Target: bacterial uridine diphosphate glucose pyrophosphatase.

Target sequence: MMKPPKEITNIRFCACESSLYIKPKRMLFCENGKERSWDIIEAHDSVAVLLYHPKKDSFVIVKQFRPAVFLKETIRQTQNLKSEIGYTYELCAGITDKPNKTLKEIAQEEILEECGYNVELENIEKITEFYSSVGFAGSKQTLFFATIDEKCKVHQGGGVDDENIEVIFIPRKQAYEFILDESYPKTSGIMFAFLWFLKERNEA

Starting antibody Fv, numbered sequentially along each chain: VH: DVQLQQSGAELVRPGASVKLSCKASGYDITNAHVHWVKQTPVHGLEWIGAIYTLVDESAYSQKFKGKATKTADKSSSTAYMELRSLTSEDSAVYYCTIRDGDYNALDYWGQGTLVTVSS VL: DIVMTQSPKSMSMSVGERVTLSCKASENVKNYLSWYQQKPEQSPKLLIYGASNRYTGVPDRFTGSGSATDFTLTLSSVQAEDLADYYCGQLYDYRATFGAGTKLELK

Predicted structure:
């Protein structure tokens, strides 16, 4: 049996004539008597989960390829192209497109699918919510916290269906250095989540 | 079991061209994850390029643009590299190798092809 | 290009000795650092990937360490079969670059 390729290959672009996920619109409105227009994207809200493994004294996060980040970085990086171009370091997260599930249930499901841990709903705690994108989408992200251990590990993670997600451990003692290190492309949610833990839950 | 079998040694004259081959078994080279590396005593190991590219400018080392052309034939699981306008500076051992995205390393190497350019 | 500087250029030692090889990068390469072993008339073979992870089949006497710009390969107890040239290579930049190598010889 042949070993499959493990690199991102054969990148091509086509026009996106219609999408299940991205619905562009133009808002027309009056502001102080003057007609205005603004282009927006209709997109889902999301949840994210800060995961802490007490025995390893580490946070559990994910790394995955993001085509939109790849595109922007190839425009920025015309000569010294980095091998991890397009990859970002993120909290375990998922979109809220399931009408019969609570945000905690979606969070629980994403923890299992992406990171391989089976965490009870009562052990998933809401931290806060914030807007993740305001220029085009208006998307809101709800941030949760959970502790995990190897007793609740049921598989290696990596996501479902077409997802390819890498599970990463960040030692708590290196967390502040990590969020300030610009060589690791990160979302802002992970930076707040790490600081929140260090301020509110750090017992050392 | 992944193996890369390279074509045999070449003795060529200056100004000529040579086409090197690298046949993979146990590995899917569709869309070509094969990289090429030159080795000389003077310069050591030098990356030449890869068939797969993120953008055209990253397909070849700047030093080897215009010197090397790479192709692949997926039906035969073979990658090729053509070196043109050969000079004595092109005398070297040429390796094909596979870059593993998870390891970010060159984990499979061919046996090398010696190219000797002499007048 | 990211310049990889290896030291020492060569080293003579006896079987059983502890040996440390150095590799320094001109820029931060994170952990995208590999070590390769090349014996006479053979192709390079991967020993260490991700700065510190042993590749399949590599004896545990080989230990990689370091990050960012300073990396080491340590052989805890050198064996006769470890006599070879050792190269570091970075793949943080898509265009790989390699050190000039360190030659390990028997005293």
């Amino acid at each position: 049996m042949m070993k499959p390729p493990k690199e991102i290959t054969n990148i091509r672009f086509c026009a996106c004539e219609s999408s299940l996920y991205i619905k562009p619109k133009r808002m027309l409105f009056c502001e102080n008597g003057k007609e205005r227009s603004w282009d927006i994207i209709e997109a889902h809200d999301s949840v994210a989960v800060l995961l802490y493994h007490p025995k390893k004294d580490s946070f559990v996060i994910v790394k995955q390829f993001r085509p939109a980040v790849f595109l922007k970085e190839t425009i920025r990086q015309t000569q010294n192209l980095k091998s991890e171009i397009g990859y970002t370091y993120e909290l375990c997260a998922g979109i809220t497109d399931k009408p019969n599930k609570t945000l905690k249930e979606i969070a629980q499901e994403e923890i299992l699918e992406e990171c391989g841990y089976n965490v009870e709903l009562e052990n998933i705690e809401k931290i806060t919510e914030f807007y993740s994108s305001v220029g085009f989408a208006g998307s809101k992200q709800t941030l949760f916290f959970a502790t995990i251990d190897e007793k609740c590990k049921v598989h290696q993670g990596g996501g479902v269906d077409d997802e390819n997600i890498e599970v990463i451990f960040i030692p708590r003692k290196q967390a502040y250095e990590f969020i300030l290190d610009e060589s690791y492309p990160k979302t802002s949610g992970i930076m707040f989540a790490f600081l929140w833990f260090l301020k509110e839950r750090n017992e050392a | 079991d992944v193996q890369l079998q390279q074509s045999g040694a070449e003795l060529v004259r200056p100004g000529a061209s040579v086409k090197l081959s690298c046949k993979a078994s146990g590995y899917d080279i569709t869309n070509a994850h094969v990289h090429w590396v030159k080795q000389t005593p003077v310069h050591g190991l030098e990356w030449i390029g890869a068939i797969y590219t993120l953008v055209d400018e990253s397909a070849y080392s700047q030093k080897f643009k215009g010197k090397a052309t790479k192709t692949a034939d997926k039906s035969s699981s073979t990658a090729y590299m053509e070196l043109r306008s050969l000079t004595s500076e092109d005398s070297a051992v040429y390796y094909c190798t596979i870059r593993d995205g998870d390891y970010n390393a060159l984990d499979y190497w061919g046996q090398g092809t010696l190219v000797t350019v002499s007048s | 290009d990211i310049v990889m500087t290896q030291s020492p250029k060569s080293m003579s030692m006896s079987v059983g000795e502890r040996v440390t090889l150095s590799c320094k990068a001109s820029e931060n390469v994170k952990n995208y650092l590999s070590w390769y072993q090349q014996k006479p008339e053979q192709s390079p073979k991967l020993l260490i990937y991700g700065a510190s992870n042993r590749y399949t089949g590599v004896p545990d006497r080989f230990t990689g360490s370091g990050s960012a710009t300073d990396f080491t390969l340590t052989l805890s107890s050198v064996q006769a079969e470890d006599l070879a040239d050792y190269y570091c290579g970075q793949l943080y930049d898509y265009r790989a670059t390699f050190g000039a190598g360190t030659k390990l010889e028997l005293k």

All structures and binding effects here came from a model, with nothing measured at the bench.

## Trial 1

Heavy p.Asp100Ser with light p.Lys30Arg/p.Tyr94Leu was predicted to be damaging relative to the starting baseline. Heavy Asp100 had formed a salt bridge with target Lys3, light Lys30 another with target Glu84, and light Tyr94 had rested against target Leu81. The variant could not be placed reliably, leaving the responsible edit unknown.

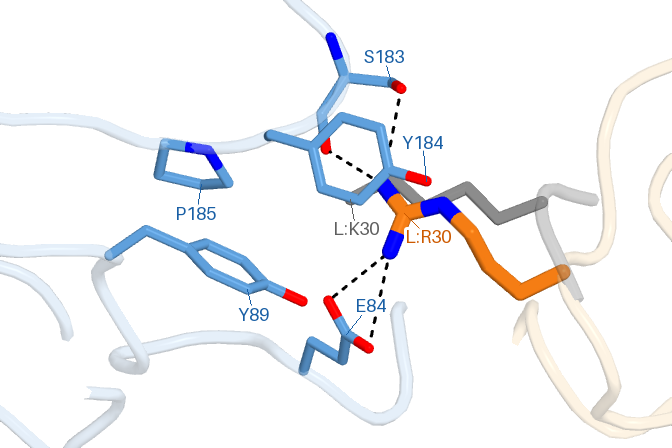
Light p.Lys30Arg near target Glu84, Ser183 and Tyr184, with the old side chain gray, the new one orange and target residues blue. In every panel, a dashed line is a polar contact in that particular model; the discussion ignores those that don't recur across predictions.

## Trial 2

The prediction for heavy p.Leu54Ile/p.Asp102Tyr/p.Tyr108Lys was damaging. Heavy Leu54 had touched target Phe70, heavy Asp102 had paired with target Lys6, and heavy Tyr108 had lain against target Lys3. No dependable pose emerged. Removing an acid and adding a base may have suited these target lysines poorly.

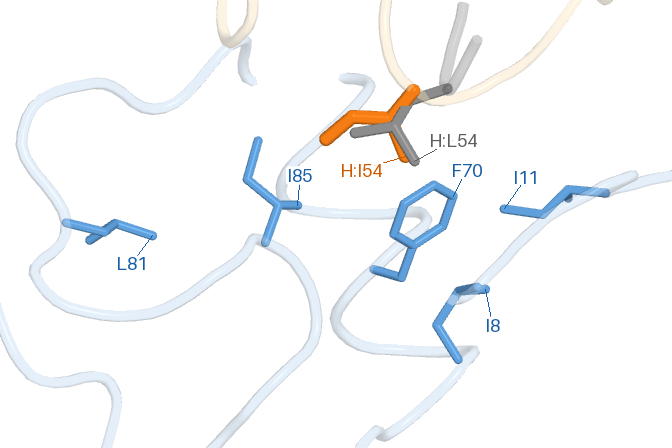
Heavy p.Leu54Ile near target Ile11, Phe70 and Leu81.

## Trial 3

Heavy p.Val55Ile/p.Tyr108Asn plus light p.Leu91Phe was predicted to be damaging. Heavy Val55 had lacked steady contacts, while heavy Tyr108 had met target Lys3 and the light Leu91 backbone had hydrogen-bonded to target Ser83. With the variant's position uncertain, the contacts offered no specific explanation.

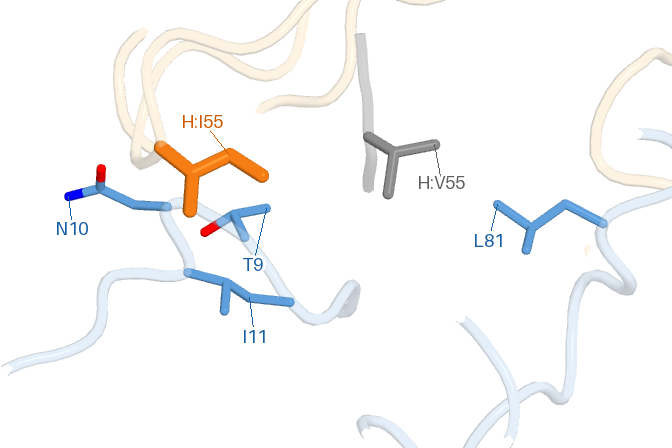
Heavy p.Val55Ile on the baseline pose, near target Asn10, Ile11 and Leu81.

## Trial 4

Together, heavy p.Asp28Asn/p.Arg99Pro and light p.Leu91Gly/p.Tyr94Leu were predicted to be damaging. Heavy Asp28, light Leu91 and light Tyr94 had made backbone hydrogen bonds to target Lys3, Ser83 and Leu81, respectively, and heavy Arg99 had paired with target Glu7. Proline and glycine alter backbone flexibility, which may explain why no clear pose remained.

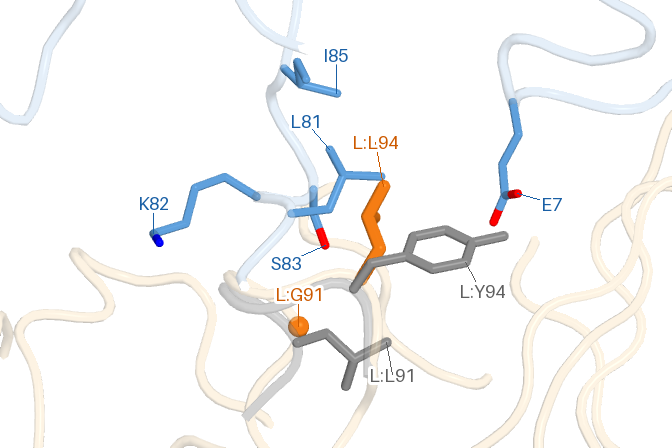
Light p.Leu91Gly/p.Tyr94Leu on the baseline pose, near target Leu81, Lys82 and Ser83.

## Trial 5

Heavy p.Asn31Tyr/p.His33Phe with light p.Asp93Tyr/p.Ala96Ser came out as damaging in the prediction. Heavy Asn31 and His33 had lain along target Glu7, Thr9 and Asn10, while the two light positions had made little contact. Larger rings may have fitted this polar stretch badly, though the variant's placement was too uncertain to tell.

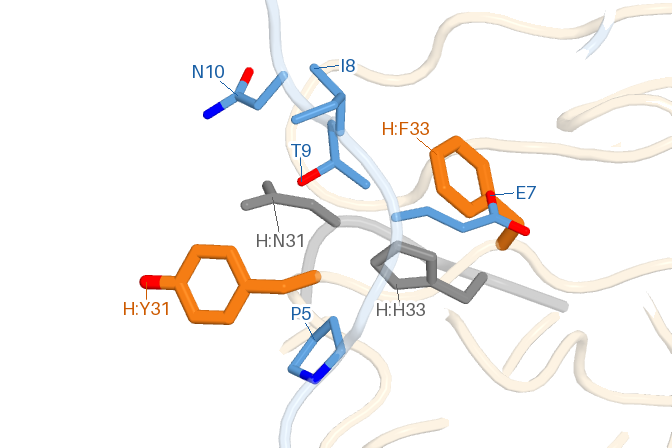
Heavy p.Asn31Tyr/p.His33Phe on the baseline pose, near target Glu7, Thr9 and Asn10.

## Trial 6

Combining heavy p.Tyr52Ile/p.Asp100Ser with light p.Tyr32Leu/p.Arg95Gly was predicted to be damaging. The edits removed groups that had bonded to target Lys3 (heavy Asp100), Lys63 and Glu84 (light Tyr32), and Gln79 (light Arg95). Any of these losses could have left the complex unresolved.

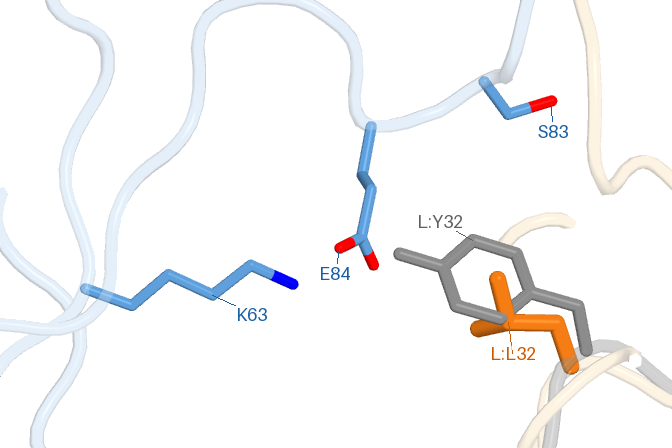
Light p.Tyr32Leu on the baseline pose, near target Lys63, Ser83 and Glu84.

## Trial 7

Heavy p.Gly26Ile alone was predicted to be damaging. The glycine, in CDR-H1, had shared a backbone hydrogen bond with target Lys3, and the variant had no trustworthy pose. Among these neighboring residues, a branched side chain may have disturbed that backbone pairing.

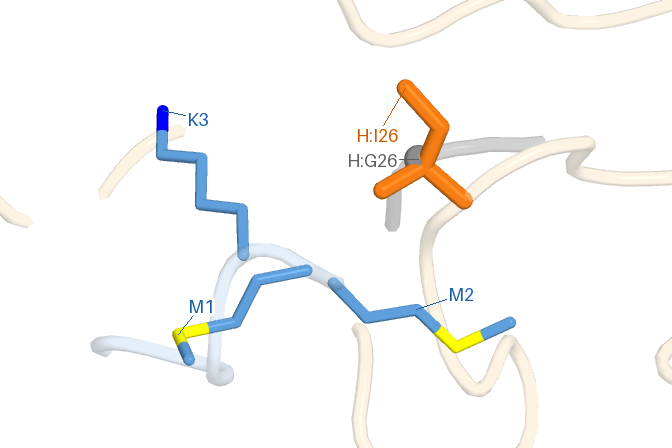
Heavy p.Gly26Ile on the baseline pose, near target Met1, Met2 and Lys3.

## Trial 8

For light p.Tyr32Val, the predicted effect was damaging. This CDR-L1 tyrosine had hydrogen-bonded to target Lys63 and Glu84 and leaned on target Ser83 and Glu84. Valine has neither its reach nor its hydroxyl, a plausible reason that the model found no settled arrangement.

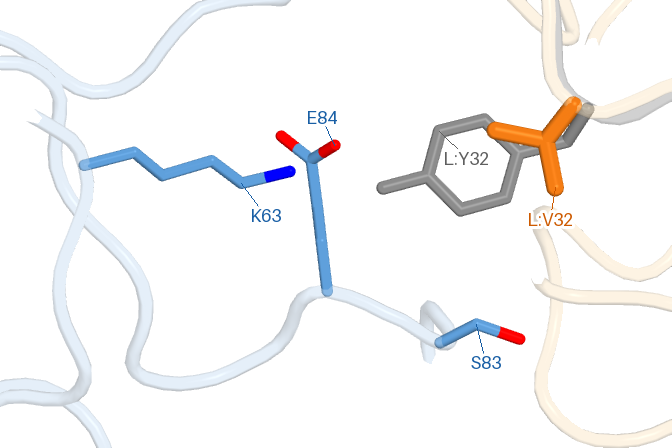
Light p.Tyr32Val on the baseline pose, near target Lys63, Ser83 and Glu84.

## Trial 9

Heavy p.Gly26Ile/p.Tyr27Trp/p.Tyr52Trp with light p.Asp93Tyr was predicted to be advantageous and became the baseline. Heavy Ile26 gave up the backbone bond to target Lys3 and met target Met2, while heavy Trp27 covered target Pro4 and Pro5. Heavy Trp52 reached target Phe70, Leu81 and Ile85, where tyrosine had only grazed target Thr9 and Asn10. Light Tyr93 turned a marginal contact into packing against target Asn80 and Lys82 and a backbone bond to target Ser83.

Added nonpolar contact apparently outweighed the lost salt bridges from heavy Asp107 to target Lys3 and light Lys30 to target Glu84. No single edit could be credited, and heavy Ile26, unfavorable alone, evidently depended on its context.

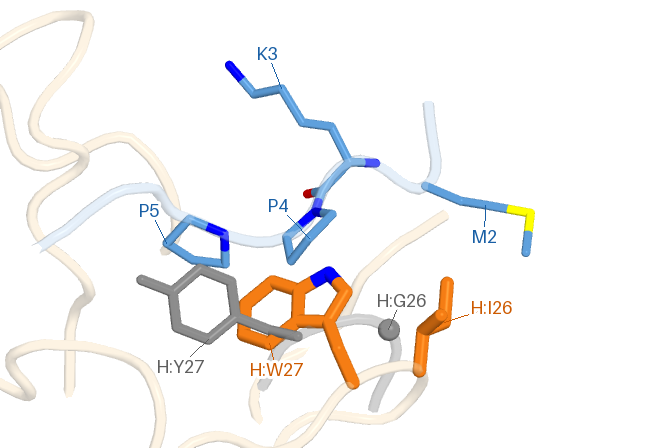
Heavy p.Gly26Ile/p.Tyr27Trp near target Met2, Lys3, Pro4 and Pro5, with the old binder laid onto the new pose.

## Trial 10

Heavy p.Thr53Leu was predicted to be severely damaging. The threonine had only brushed target Ile11, so lost contacts did not explain the variant's uncertain placement. Leucine may have crowded the CDR-H2 loop beside heavy Trp52.

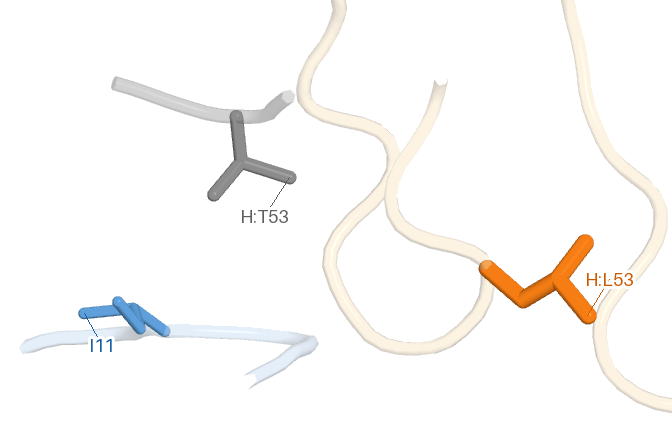
Heavy p.Thr53Leu on the baseline pose, near target Ile11.

## Trial 11

A severely damaging effect was predicted for heavy p.Trp52Phe. Tryptophan had spanned target Phe70, Leu81 and Ile85, and phenylalanine gave no reliable pose. Since the earlier tyrosine had also missed this hydrophobic patch, the larger indole ring seemed necessary to reach across it.

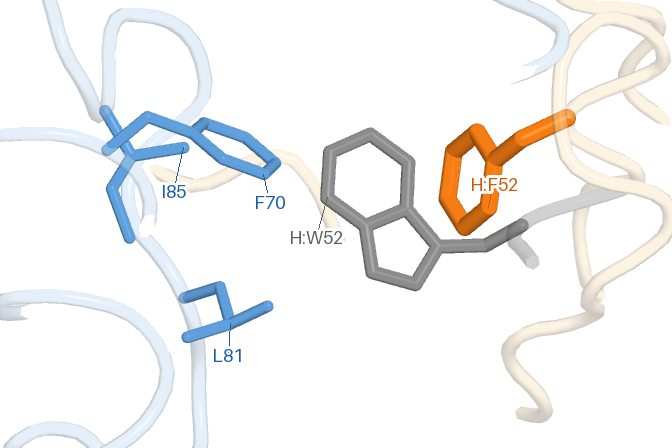
Heavy p.Trp52Phe on the baseline pose, near target Phe70, Leu81 and Ile85.

## Trial 12

Heavy p.Tyr103His with light p.Tyr32Arg/p.Tyr93Phe/p.Arg95Gln was predicted to be strongly damaging. Light Tyr32 had bonded to target Glu84 and light Tyr93 had lined target Asn80 and Lys82; the other positions were peripheral. The complex was poorly defined, so there was no evidence that light Arg32 could exploit the nearby acid.

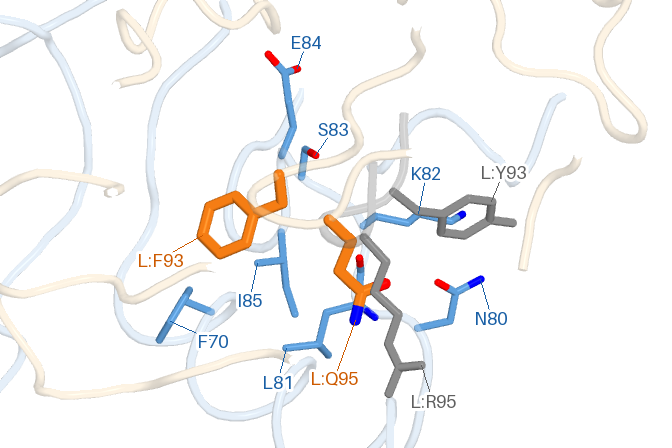
Light p.Tyr93Phe/p.Arg95Gln on the baseline pose, near target Asn80, Lys82 and Ser83.

## Trial 13

The model predicted heavy p.Asn31Phe/p.His33Phe with light p.Tyr92Trp to be severely damaging. Heavy His33 had hydrogen-bonded to target Glu7 and the Ile8 backbone, and light Tyr92 to target Lys82. Phenylalanine cannot make the histidine's side-chain bonds, which perhaps contributed to the lack of a credible pose.

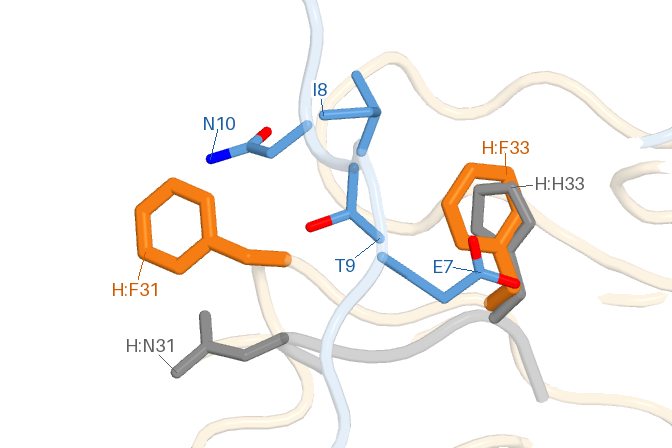
Heavy p.Asn31Phe/p.His33Phe on the baseline pose, near target Glu7, Ile8, Thr9 and Asn10.

## Trial 14

Heavy p.Asn104Lys plus light p.Lys30Met/p.Tyr94Leu was predicted to be highly damaging. Light Lys30 had hydrogen-bonded to target Ser183, light Tyr94 had held target Leu81, and heavy Asn104 had skimmed target Ser83 and Glu84. Methionine lacks lysine's amino group, one possible reason the variant could not be positioned.

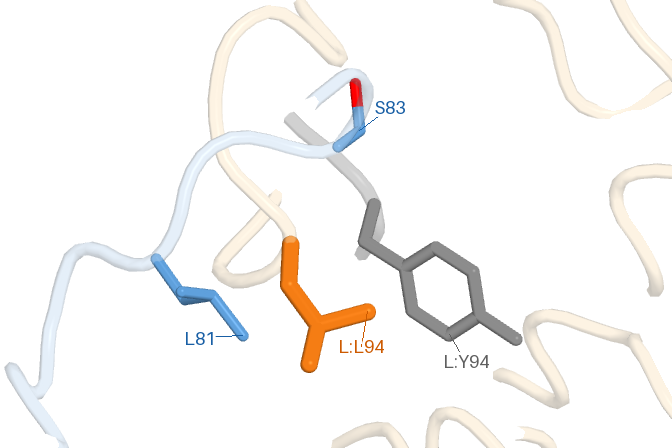
Light p.Tyr94Leu near target Leu81 and Ser83.

## Trial 15

Heavy p.Asp102Glu was predicted to be advantageous and was carried into the baseline. Like aspartate, this CDR-H3 glutamate formed salt bridges with target Lys3 and Lys6, and heavy Asp100 newly touched target Pro5. The longer side chain may have let the loop settle closer while keeping its charge pairing.

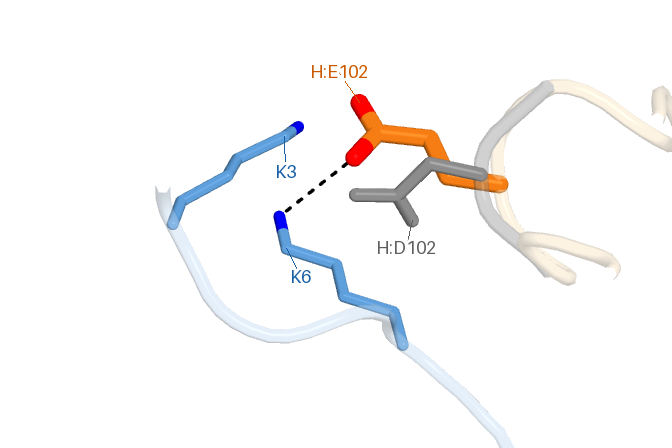
Heavy p.Asp102Glu near target Lys3 and Lys6.

## Trial 16

With heavy p.Thr53Pro/p.Leu54Ala and light p.Tyr94Leu, the predicted effect was damaging. Heavy Pro53 gained packing on target Thr9, but heavy Ala54 touched target Ile11 in place of the leucine's contacts with target Phe13 and Phe70. Heavy Asn31 and His33 also lost hold of target Ile8 and Thr9. Light Leu94 kept the tyrosine's contacts, suggesting that the cost lay mainly in CDR-H2.

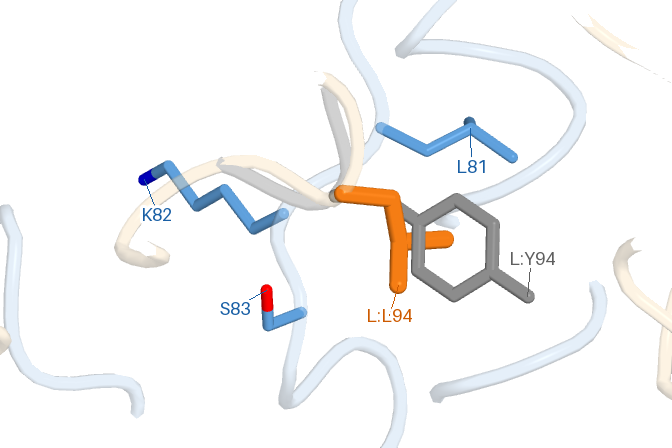
Light p.Tyr94Leu near target Leu81, Lys82 and Ser83.

## Trial 17

Heavy p.Ala32Ile/p.Asp56Pro/p.Asp107Thr was predicted to be advantageous and became the baseline. Heavy Ile32 sat against target Pro5, which alanine had scarcely reached, while heavy positions 56 and 107 stayed without steady contacts. Heavy His33 exchanged its bond to target Ile8 for a backbone bond to target Glu7, and heavy Arg99 lost its salt bridge to that glutamate. Better packing on the proline was a plausible, unisolated cause.

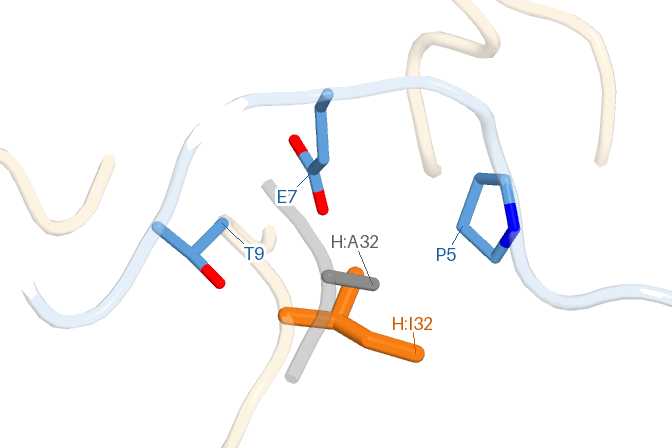
Heavy p.Ala32Ile near target Pro5, Glu7 and Thr9.

## Final design

The best design carried heavy p.Gly26Ile/p.Tyr27Trp/p.Ala32Ile/p.Tyr52Trp/p.Asp56Pro/p.Asp102Glu/p.Asp107Thr and light p.Asp93Tyr. It was predicted to be far better than the start, with moderate confidence in the interface.

Final sequence: VH: DVQLQQSGAELVRPGASVKLSCKASIWDITNIHVHWVKQTPVHGLEWIGAIWTLVPESAYSQKFKGKATKTADKSSSTAYMELRSLTSEDSAVYYCTIRDGEYNALTYWGQGTLVTVSS VL: DIVMTQSPKSMSMSVGERVTLSCKASENVKNYLSWYQQKPEQSPKLLIYGASNRYTGVPDRFTGSGSATDFTLTLSSVQAEDLADYYCGQLYYYRATFGAGTKLELK

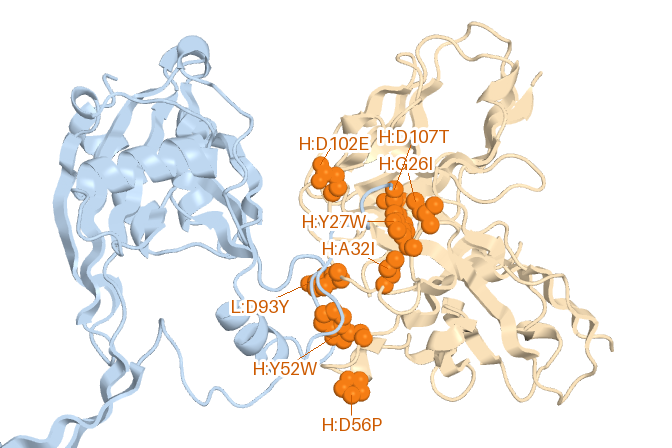
The final complex, with the target pale blue, the binder pale orange and the changed side chains as orange spheres.

## What the target wanted

The predictions favored nonpolar cover for target Met2 to Pro5, supplied by heavy Ile26, Trp27, Ile32 and Ile98. Around target Phe70 and Leu81 they favored tryptophan at heavy 52, supported by heavy Leu54 and Val55.

Elsewhere they favored hydrogen bonding: heavy Asn31 and His33 along target Glu7 to Asn10, light Tyr32 at target Glu84, and light Lys30 at target Ser183. Light residues 91 to 94 held target Leu81 to Ser83 largely through backbone bonds, with their tyrosines adding packing. Glutamate was preferred to aspartate at heavy 102, although its salt bridges were not among the final model's steady contacts.

The clearest edits to avoid were a smaller ring at heavy 52, leucine at heavy 53, valine at light 32, and isoleucine at heavy 26 without its accompanying edits. Aromatic replacements at heavy 31 and 33 and leucine at light 94 were disfavored only in combinations, so their individual costs remained uncertain.